Biochemist: The target is a DUF3297 family protein from a Betaproteobacteria bacterium, possibly just one domain: MTEPTEKPALPDHLSADPRSPHHHPAIFEHDIGIRLNDKERNDVEEYCISEGWVKVPVGNSRDRKGNPLTIKLKGKVEAYYR

The starting binder is this nanobody: QVQLQESGGGLVQAGGSLRLSCAASGSIYYALKQGWYRQAPGKLRELVAAIYIFGGTDYADSVKGRFTISRDNAKNTVYLQMNSLKAEDTAVYYCNAEIYTEDGEGDYWGQGTQVTVSS

Predicted structure:
């Protein structure tokens, strides 16, 4: 039985996509802040600290299936619980 | 197919509070951005508040400190707590979500709920 959720250590690689192997549901019980190059970003859907990138949507662009188009923005990535 | 349904609008005196709810139904993998827009007669629709997938928020300057967006992912519901309401907050409030589904559809809007703030 899972007790009241403690804040797990934030992983090196985290995805908001529940199908991703980098998705961790317990982490998403909490709010997470992401900085890229010391600037807060609210639009991040996936990050990897060791590789130094975040995935963000490209404006309102969609692929042919209607999924948001994303790009990797390279830089210093920090993640923290809000 | 995703549907959004707003509730909680109505008539309230200036200085009062309302809580809007936006319940989402249908097949949803995750919501990248959920939020509230409003439109008063004769004005352009404007963003009021947004909450992002990791929990970051944005607010229009005119509502900062008075409105709070929150969500309950277990219920697929987003809330807007509106405190210290002013006459200028009178508008139709629309729920919006940018949602990834099995069909890949992305952008959804509710029907709108009227909020009227009397002096």
């Amino acid at each position: 039985m899972t007790e009241p959720t403690e804040k797990p250590a934030l992983p090196d690689h985290l995805s908001a996509d529940p199908r991703s192997p980098h998705h961790h549901p317990a982490i998403f019980e909490h709010d997470i802040g992401i900085r890229l190059n010391d600037k807060e970003r609210n639009d991040v859907e996936e990050y990897c600290i060791s590789e130094g990138w975040v995935k963000v949507p490209v404006g309102n662009s969609r692929d042919r299936k209607g999924n948001p188009l994303t790009i990797k923005l390279k830089g210093k990535v920090e993640a923290y619980y809000r | 197919q995703v549907q959004l349904q707003e509730s909680g609008g109505g008539l309230v005196q200036a200085g009062g509070s309302l809580r809007l709810s936006c319940a989402a139904s249908g097949s949803i993998y995750y919501a990248l951005k959920q939020g509230w827009y409003r439109q008063a007669p004769g004005k352009l629709r404007e963003l009021v508040a947004a909450i992002y997938i990791f929990g970051g928020t944005d607010y229009a300057d005119s509502v900062k400190g008075r409105f709070t967006i929150s969500r309950d992912n277990a219920k697929n519901t987003v809330y807007l707590q509106m405190n210290s309401l002013k006459a200028e907050d009178t508008a139709v409030y629309y729920c919006n979500a940018e949602i990834y589904t099995e069909d890949g559809e992305g952008d959804y809007w509710g029907q709108g709920t009227q909020v009227t703030v009397s002096s």

With each chain numbered sequentially, not by an antibody scheme, how does it sit?

Structural biologist: In CDR2, Phe54 nestles among the target's Leu14, Phe28, Ile32, Ile34, Val44, Glu45 and Tyr47, making a backbone hydrogen bond with Ile32. Nearby, the binder's Tyr52, Thr57 and Asp58 meet target Asn42. CDR1 reaches target Asp17, Pro18 and Pro68, while CDR3 contacts target Arg62, Asn67 and Pro68. All structures and binding changes here are computed, not measured.

Biochemist: Can Y52N be regarded as beneficial for engaging the target?

Structural biologist: No, it is predicted to be detrimental. The binder's Tyr52 rests against target Asn42, and with the smaller asparagine the candidate has no reliable placement. The ring may help seat CDR2 in this setting. We keep the starting sequence as the working design.

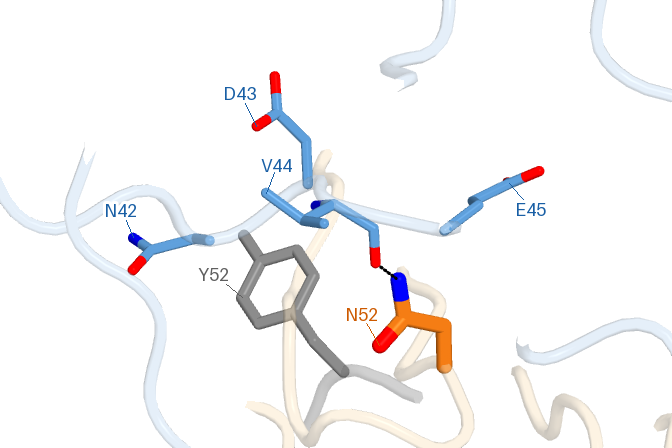
Y52N near target Asn42 and Val44, with the old side chain gray, the new one orange and target residues blue. Each close-up shows one of several predicted models, with close polar atoms joined by dashes; the text counts only contacts that most of the models share.

Biochemist: Is binding worse or better with E105H?

Structural biologist: Neither; it is predicted to be about unchanged. Glu105 in CDR3 only grazes target Gly66, whereas histidine hydrogen-bonds to target Arg62 and leans on Pro68. The added contacts bring no evident benefit, so glutamate stays.

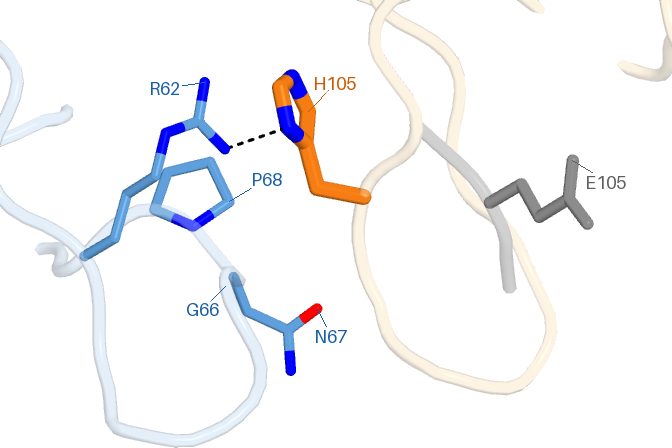
E105H near target Arg62 and Pro68, with the old binder overlaid on the new pose.

Biochemist: How would you rate L32M, F54I and G55S together for affinity?

Structural biologist: Negative, the prediction says. The binder's Leu32 touches target Pro68, Phe54 fills the largely hydrophobic pocket, and Gly55 skims target Asp31 and Arg82. The candidate finds no dependable pose and is dropped. Isoleucine may fill the pocket poorly, but the replacements cannot be judged separately.

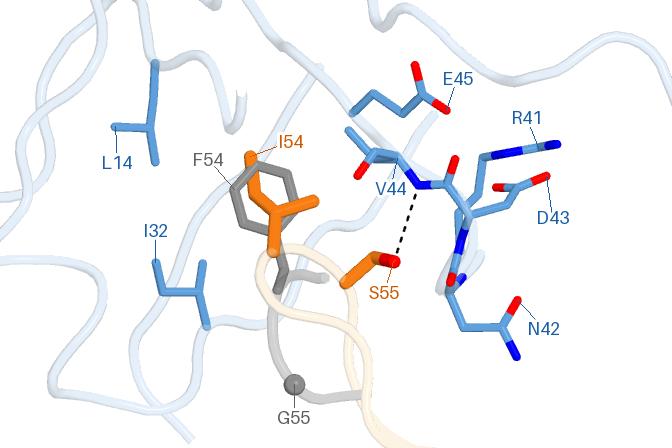
F54I and G55S near target Leu14, Ile32 and Val44.

Biochemist: Is the I28T variant expected to keep, gain or lose binding?

Structural biologist: It is expected to gain, and becomes the working design. Neither residue at this CDR1 position touches the target consistently. Elsewhere, the binder's Thr101 gains a backbone hydrogen bond to target Asn67, and its Glu102 a salt bridge with target Arg19. The effect seems indirect, perhaps through how the loops settle.

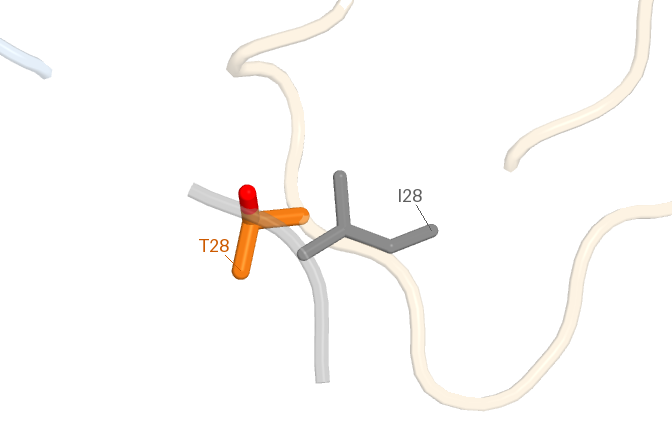
I28T, with the old binder overlaid on the new pose and no target residue close enough to draw.

Biochemist: Will the target be bound less tightly after Y30H, Y52N and E105Y?

Structural biologist: No, more tightly in the model, and all three carry forward. Binder position 30 leaves target Pro18 and His23 to brush Pro25. Asn52 trades the ring's contacts with target Asn42 and Asp43 for a hydrogen bond to the Val44 backbone. Tyr105 lies against target Arg62 and Pro68, where glutamate had no steady contact. Some contacts go, including binder Glu98's salt bridge to Arg62. Y52N was unfavorable alone, so its effect appears to depend on context.

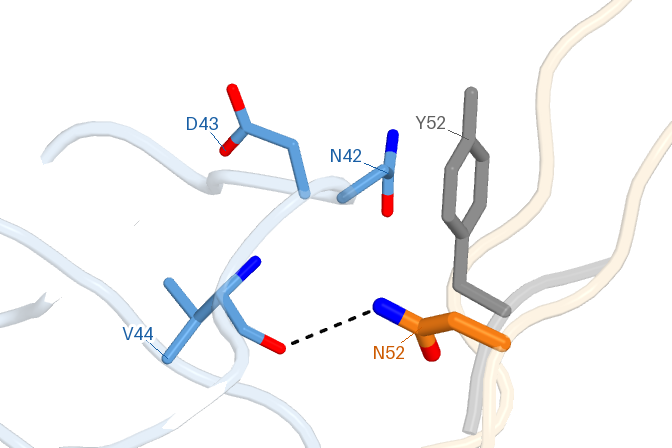
Y52N beside target Asn42, Asp43 and Val44.

Biochemist: Does the Y100I variant hold on more tightly?

Structural biologist: Seemingly yes, by prediction, so it is adopted. Isoleucine preserves the tyrosine's contacts with target Pro18 and Arg19, while the binder's His30 now meets target Phe28 and hydrogen-bonds to Glu29. A more compact hydrophobic side chain in CDR3 may let CDR1 settle closer.

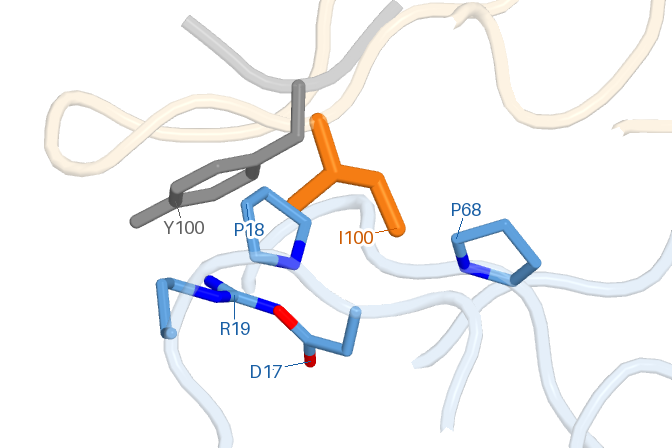
Y100I beside target Asp17, Pro18 and Arg19.

Biochemist: Can G56L, T57N and E98P together be considered beneficial?

Structural biologist: No, they are predicted to be highly detrimental, and are discarded. The binder's Gly56 and Thr57 lightly touch target Asn42, and Glu98 grazes target Arg62, yet replacing them leaves no trustworthy pose. Leucine could crowd the CDR2 turn, or proline could distort the base of CDR3.

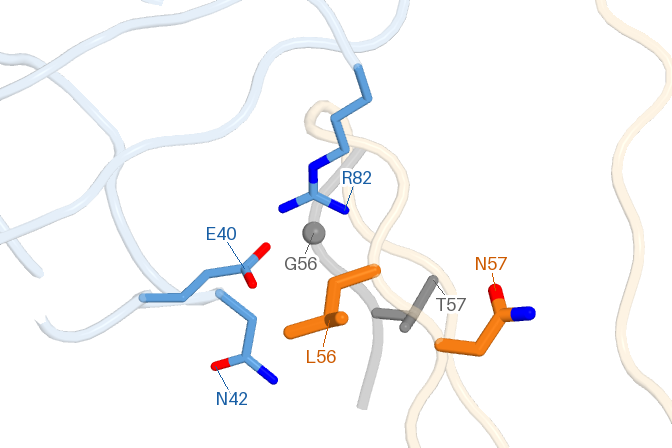
G56L and T57N near target Glu40, Asn42 and Arg82.

Biochemist: Is binding worse or better with Y105R?

Structural biologist: Worse, as modelled, so tyrosine stays. Tyr105 hydrogen-bonds to target Arg62 and rests against it, Gly66 and Pro68. Arginine gains a hydrogen bond to the Gly66 backbone but loses Pro68 and puts positive charge beside Arg62, which probably repels it. The binder's His30 also loses its bond to target Glu29.

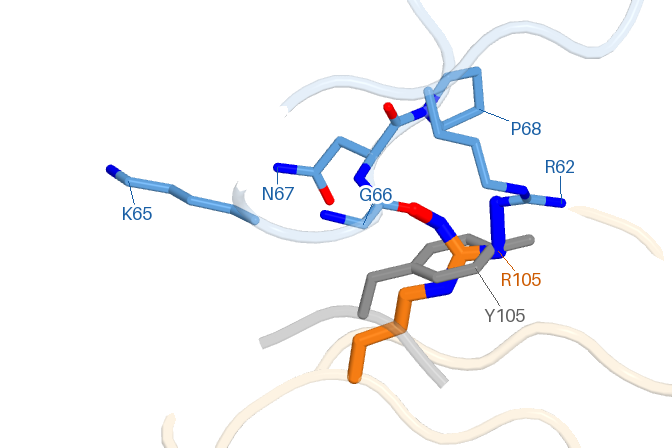
Y105R near target Arg62, Gly66 and Pro68.

Biochemist: Would you rate F54V with I100T as positive, negative or null for affinity?

Structural biologist: Strongly negative, according to the model, and neither is kept. No convincing pose remains. Valine offers the pocket much less than Phe54, and threonine is smaller and more polar than Ile100 against target Pro18 and Arg19. Either could contribute.

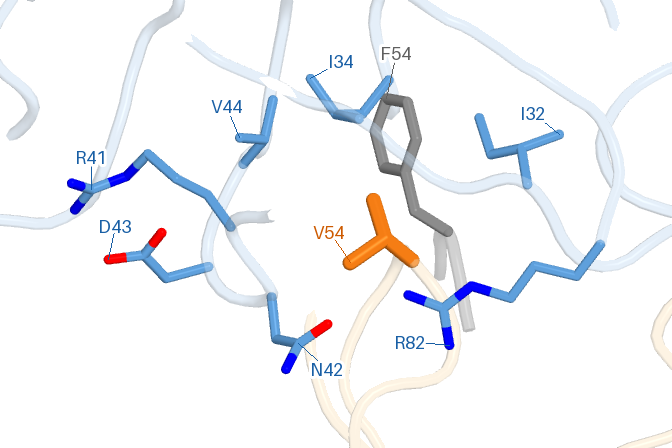
F54V near target Ile32, Ile34 and Val44.

Biochemist: Should the G55E variant keep, gain or lose binding?

Structural biologist: It is expected to lose a great deal, so glycine stays. Gly55 only skims target Asp31 and Arg82, but with glutamate the binder cannot be placed reliably. The turn beside Phe54 may need glycine's small size or backbone freedom, and Asp31 could repel the added charge.

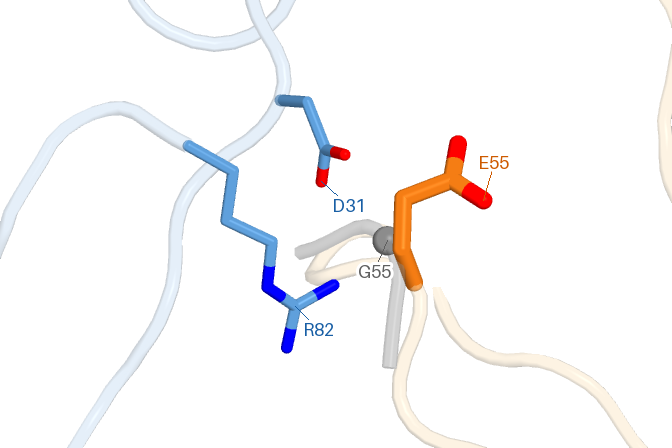
G55E near target Asp31 and Arg82.

Biochemist: Will the target be bound less tightly after L32F, F54M and G55R?

Structural biologist: Yes, far less tightly by prediction, and the candidate is set aside. The binder's Leu32, now against target Glu45, grows bulkier, the pocket loses its ring, and the glycine becomes a long cation. No credible pose emerges. Methionine's hydrophobicity and arginine's possible attraction to target Asp31 do not rescue this combination.

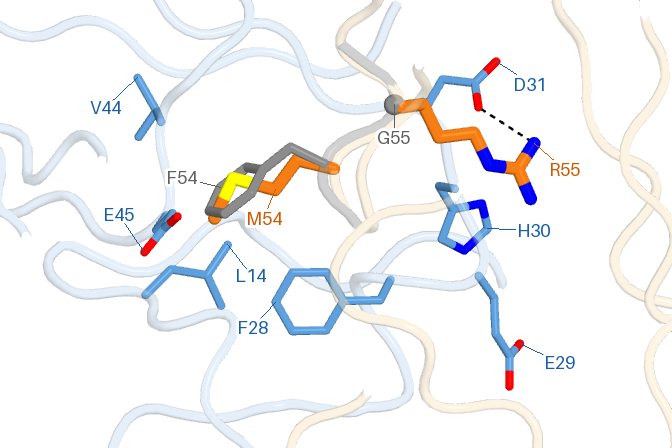
F54M and G55R near target Leu14, Phe28 and Asp31.

Biochemist: Does the variant with Y29S, E98D and Y105R grip more tightly?

Structural biologist: Seemingly not; its predicted grip loosens greatly, and it is dropped. Binder position 29 has no steady contact either way. Asp98 forms a salt bridge with target Arg62, which glutamate only grazed, but Arg105 again brings like charge beside it. The binder's His30 also loses target Phe28 and Glu29. A new salt bridge is evidently no guarantee.

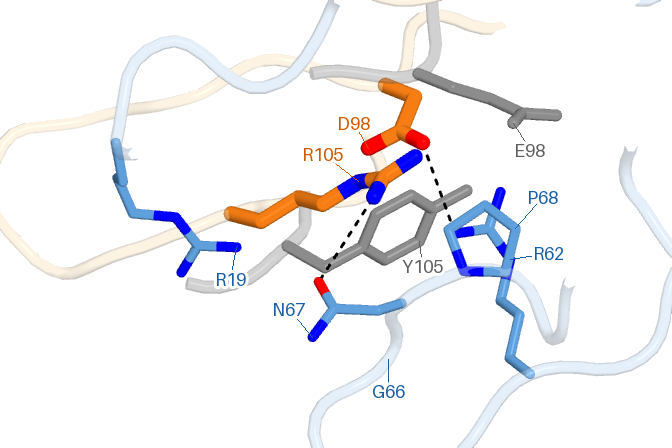
Y105R and E98D near target Arg62, Asn67 and Pro68.

Biochemist: Can A31P, E98L and E102W together be regarded as beneficial?

Structural biologist: Yes, they are predicted to help, and all enter the working design. The binder's Pro31, like the alanine, makes no steady contact. Leu98 brushes target Arg62 and now Pro68, and Trp102 grazes target Arg19 as glutamate did. Meanwhile, binder Tyr29 gains target Pro18, and Ile100 gains target Asp17. Proline might stiffen CDR1, but the contacts single out no cause.

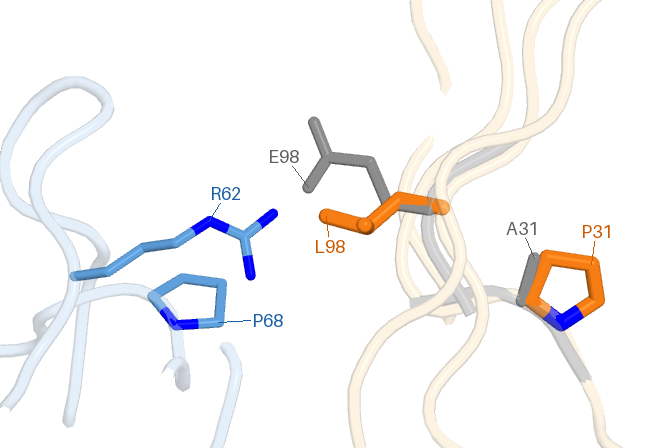
E98L and A31P, with target Arg62 and Pro68.

Biochemist: Is binding worse or better with G56T, T101I and Y105F?

Structural biologist: Much worse in the prediction, so none is retained. Thr56 tightens a slight contact with target Asn42 and hydrogen-bonds to Arg82. Position 101 still grazes target Arg19, and Phe105 adds target Arg62 to the tyrosine's Asn67 and Pro68. However, the binder's Asn52 switches its hydrogen bond from the target's Val44 backbone to that of Asn42, while Tyr29 loses target Pro18 and His30 its bond to target Glu29. That rearrangement may outweigh the gains.

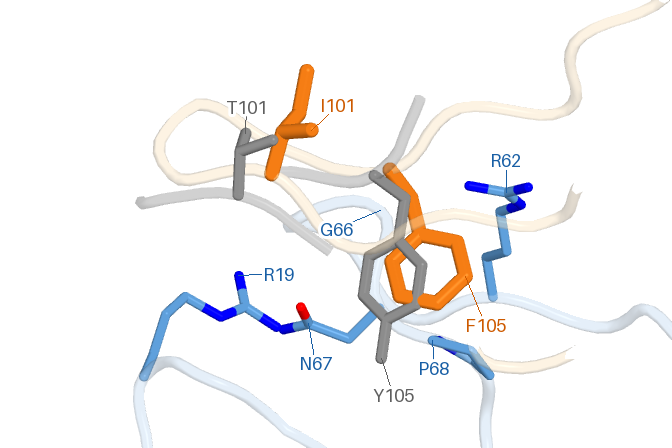
Y105F and T101I near target Arg19, Arg62 and Pro68.

Biochemist: How does I53V rate for affinity?

Structural biologist: Negative, as computed, so isoleucine stays. Both side chains touch target Ala16 and Phe28. With valine, the binder's Phe54 also reaches Ala16, but His30 loses its bond to target Glu29. Removing one carbon may subtly shift how the loops sit.

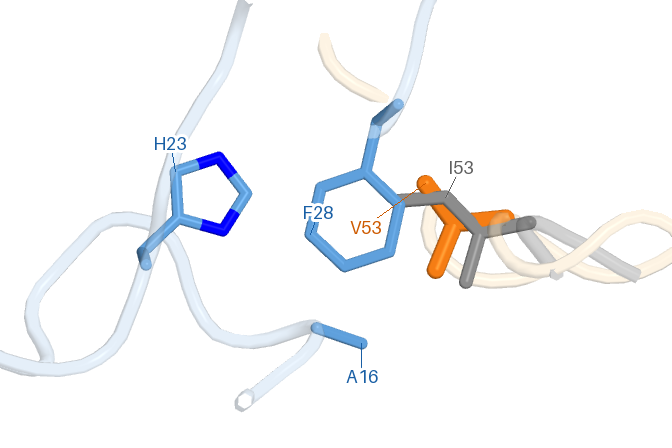
I53V beside target Ala16, His23 and Phe28.

Biochemist: Is the T101G variant expected to keep, gain or lose binding?

Structural biologist: It is expected to keep about the same binding. Threonine and glycine both make only glancing contact with target Arg19, suggesting that this side chain contributes little. The working design retains threonine.

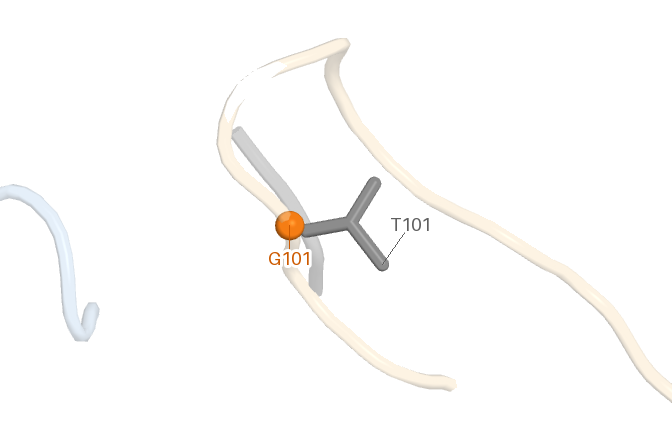
T101G, with no target residue close enough to draw.

Biochemist: Will the target be bound less tightly after F54N?

Structural biologist: Yes, far less tightly in the model, so phenylalanine stays. Replacing the ring among target Leu14, Phe28, Ile32 and Ile34 with a small polar amide leaves no reliable pose. With nothing else changed, this is the clearest sign that the pocket favors a large nonpolar occupant.

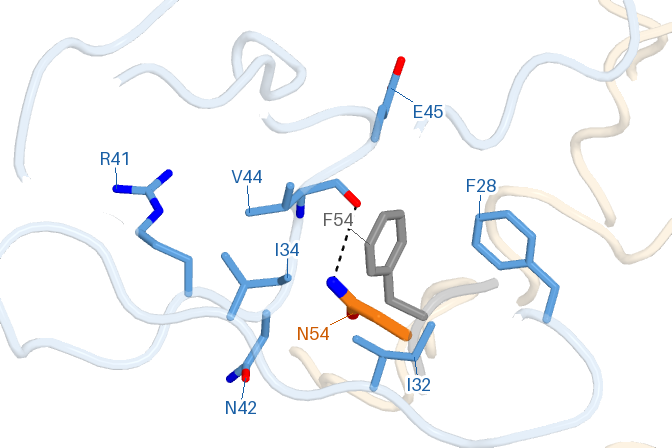
F54N near target Phe28, Ile32, Ile34 and Val44.

Biochemist: Does the variant with Y29S and G106F hold on more tightly?

Structural biologist: Seemingly yes, by prediction, and both are adopted. The binder's Ser29 keeps the tyrosine's contact with target Pro18, and Phe106, like the glycine, has no steady target contact. Trp102 now rests more fully against target Arg19, perhaps because CDR3 is reshaped. Y29S earlier appeared in a much poorer candidate, and neither replacement is isolated here.

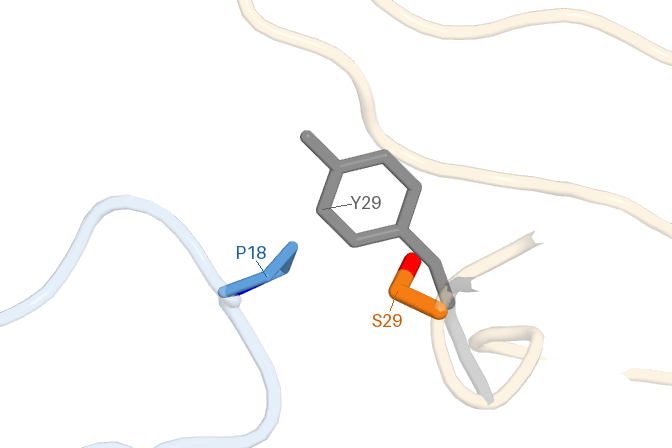
Y29S beside target Pro18.

Biochemist: Which design is best overall?

Structural biologist: That candidate, which has a confidently modelled interface and is predicted to bind far better than the start. It carries I28T, Y29S, Y30H, A31P, Y52N, E98L, Y100I, E102W, E105Y and G106F: QVQLQESGGGLVQAGGSLRLSCAASGSTSHPLKQGWYRQAPGKLRELVAAINIFGGTDYADSVKGRFTISRDNAKNTVYLQMNSLKAEDTAVYYCNALIITWDGYFDYWGQGTQVTVSS

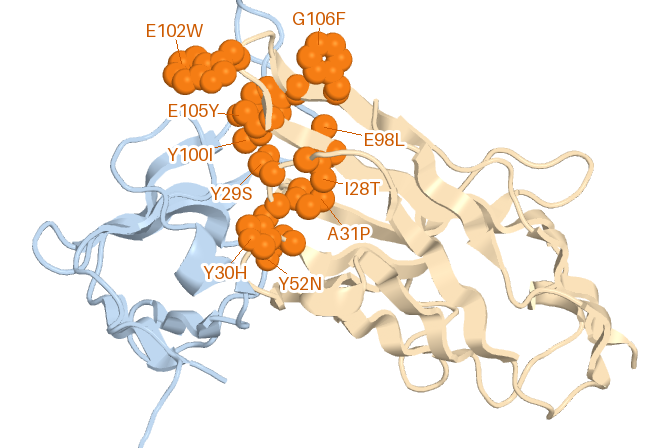
The final complex, with the target pale blue, the binder pale orange and side chains that differ from the start as orange spheres.

Biochemist: What does this target want from a binder?

Structural biologist: The predictions favor an aromatic anchor, Phe54, in the hydrophobic pocket, flanked by Ile53 and Gly55. In the final setting, Asn52 supplies a hydrogen bond to the target's Val44 backbone, and His30 bonds to the helix bearing target Pro25 and Glu29. The binder's framework joins in, with Arg71 pairing with target Asp31 and Asn73 bonding to that helix's backbone.

In CDR3, the favored arrangement puts hydrophobic Ile100 and Trp102 against the target loop from Asp17 to Arg19, and a neutral ring, Tyr105, against target Asn67 and Pro68.

The predictions argue against replacing Phe54, shortening Ile53, adding a side chain at Gly55 or placing positive charge at binder position 105 beside target Arg62. Enlarging Gly56 also looks risky, though it appears only in combinations. Extra contacts alone are a poor guide: several poorer candidates gain some while losing the bond between binder His30 and target Glu29.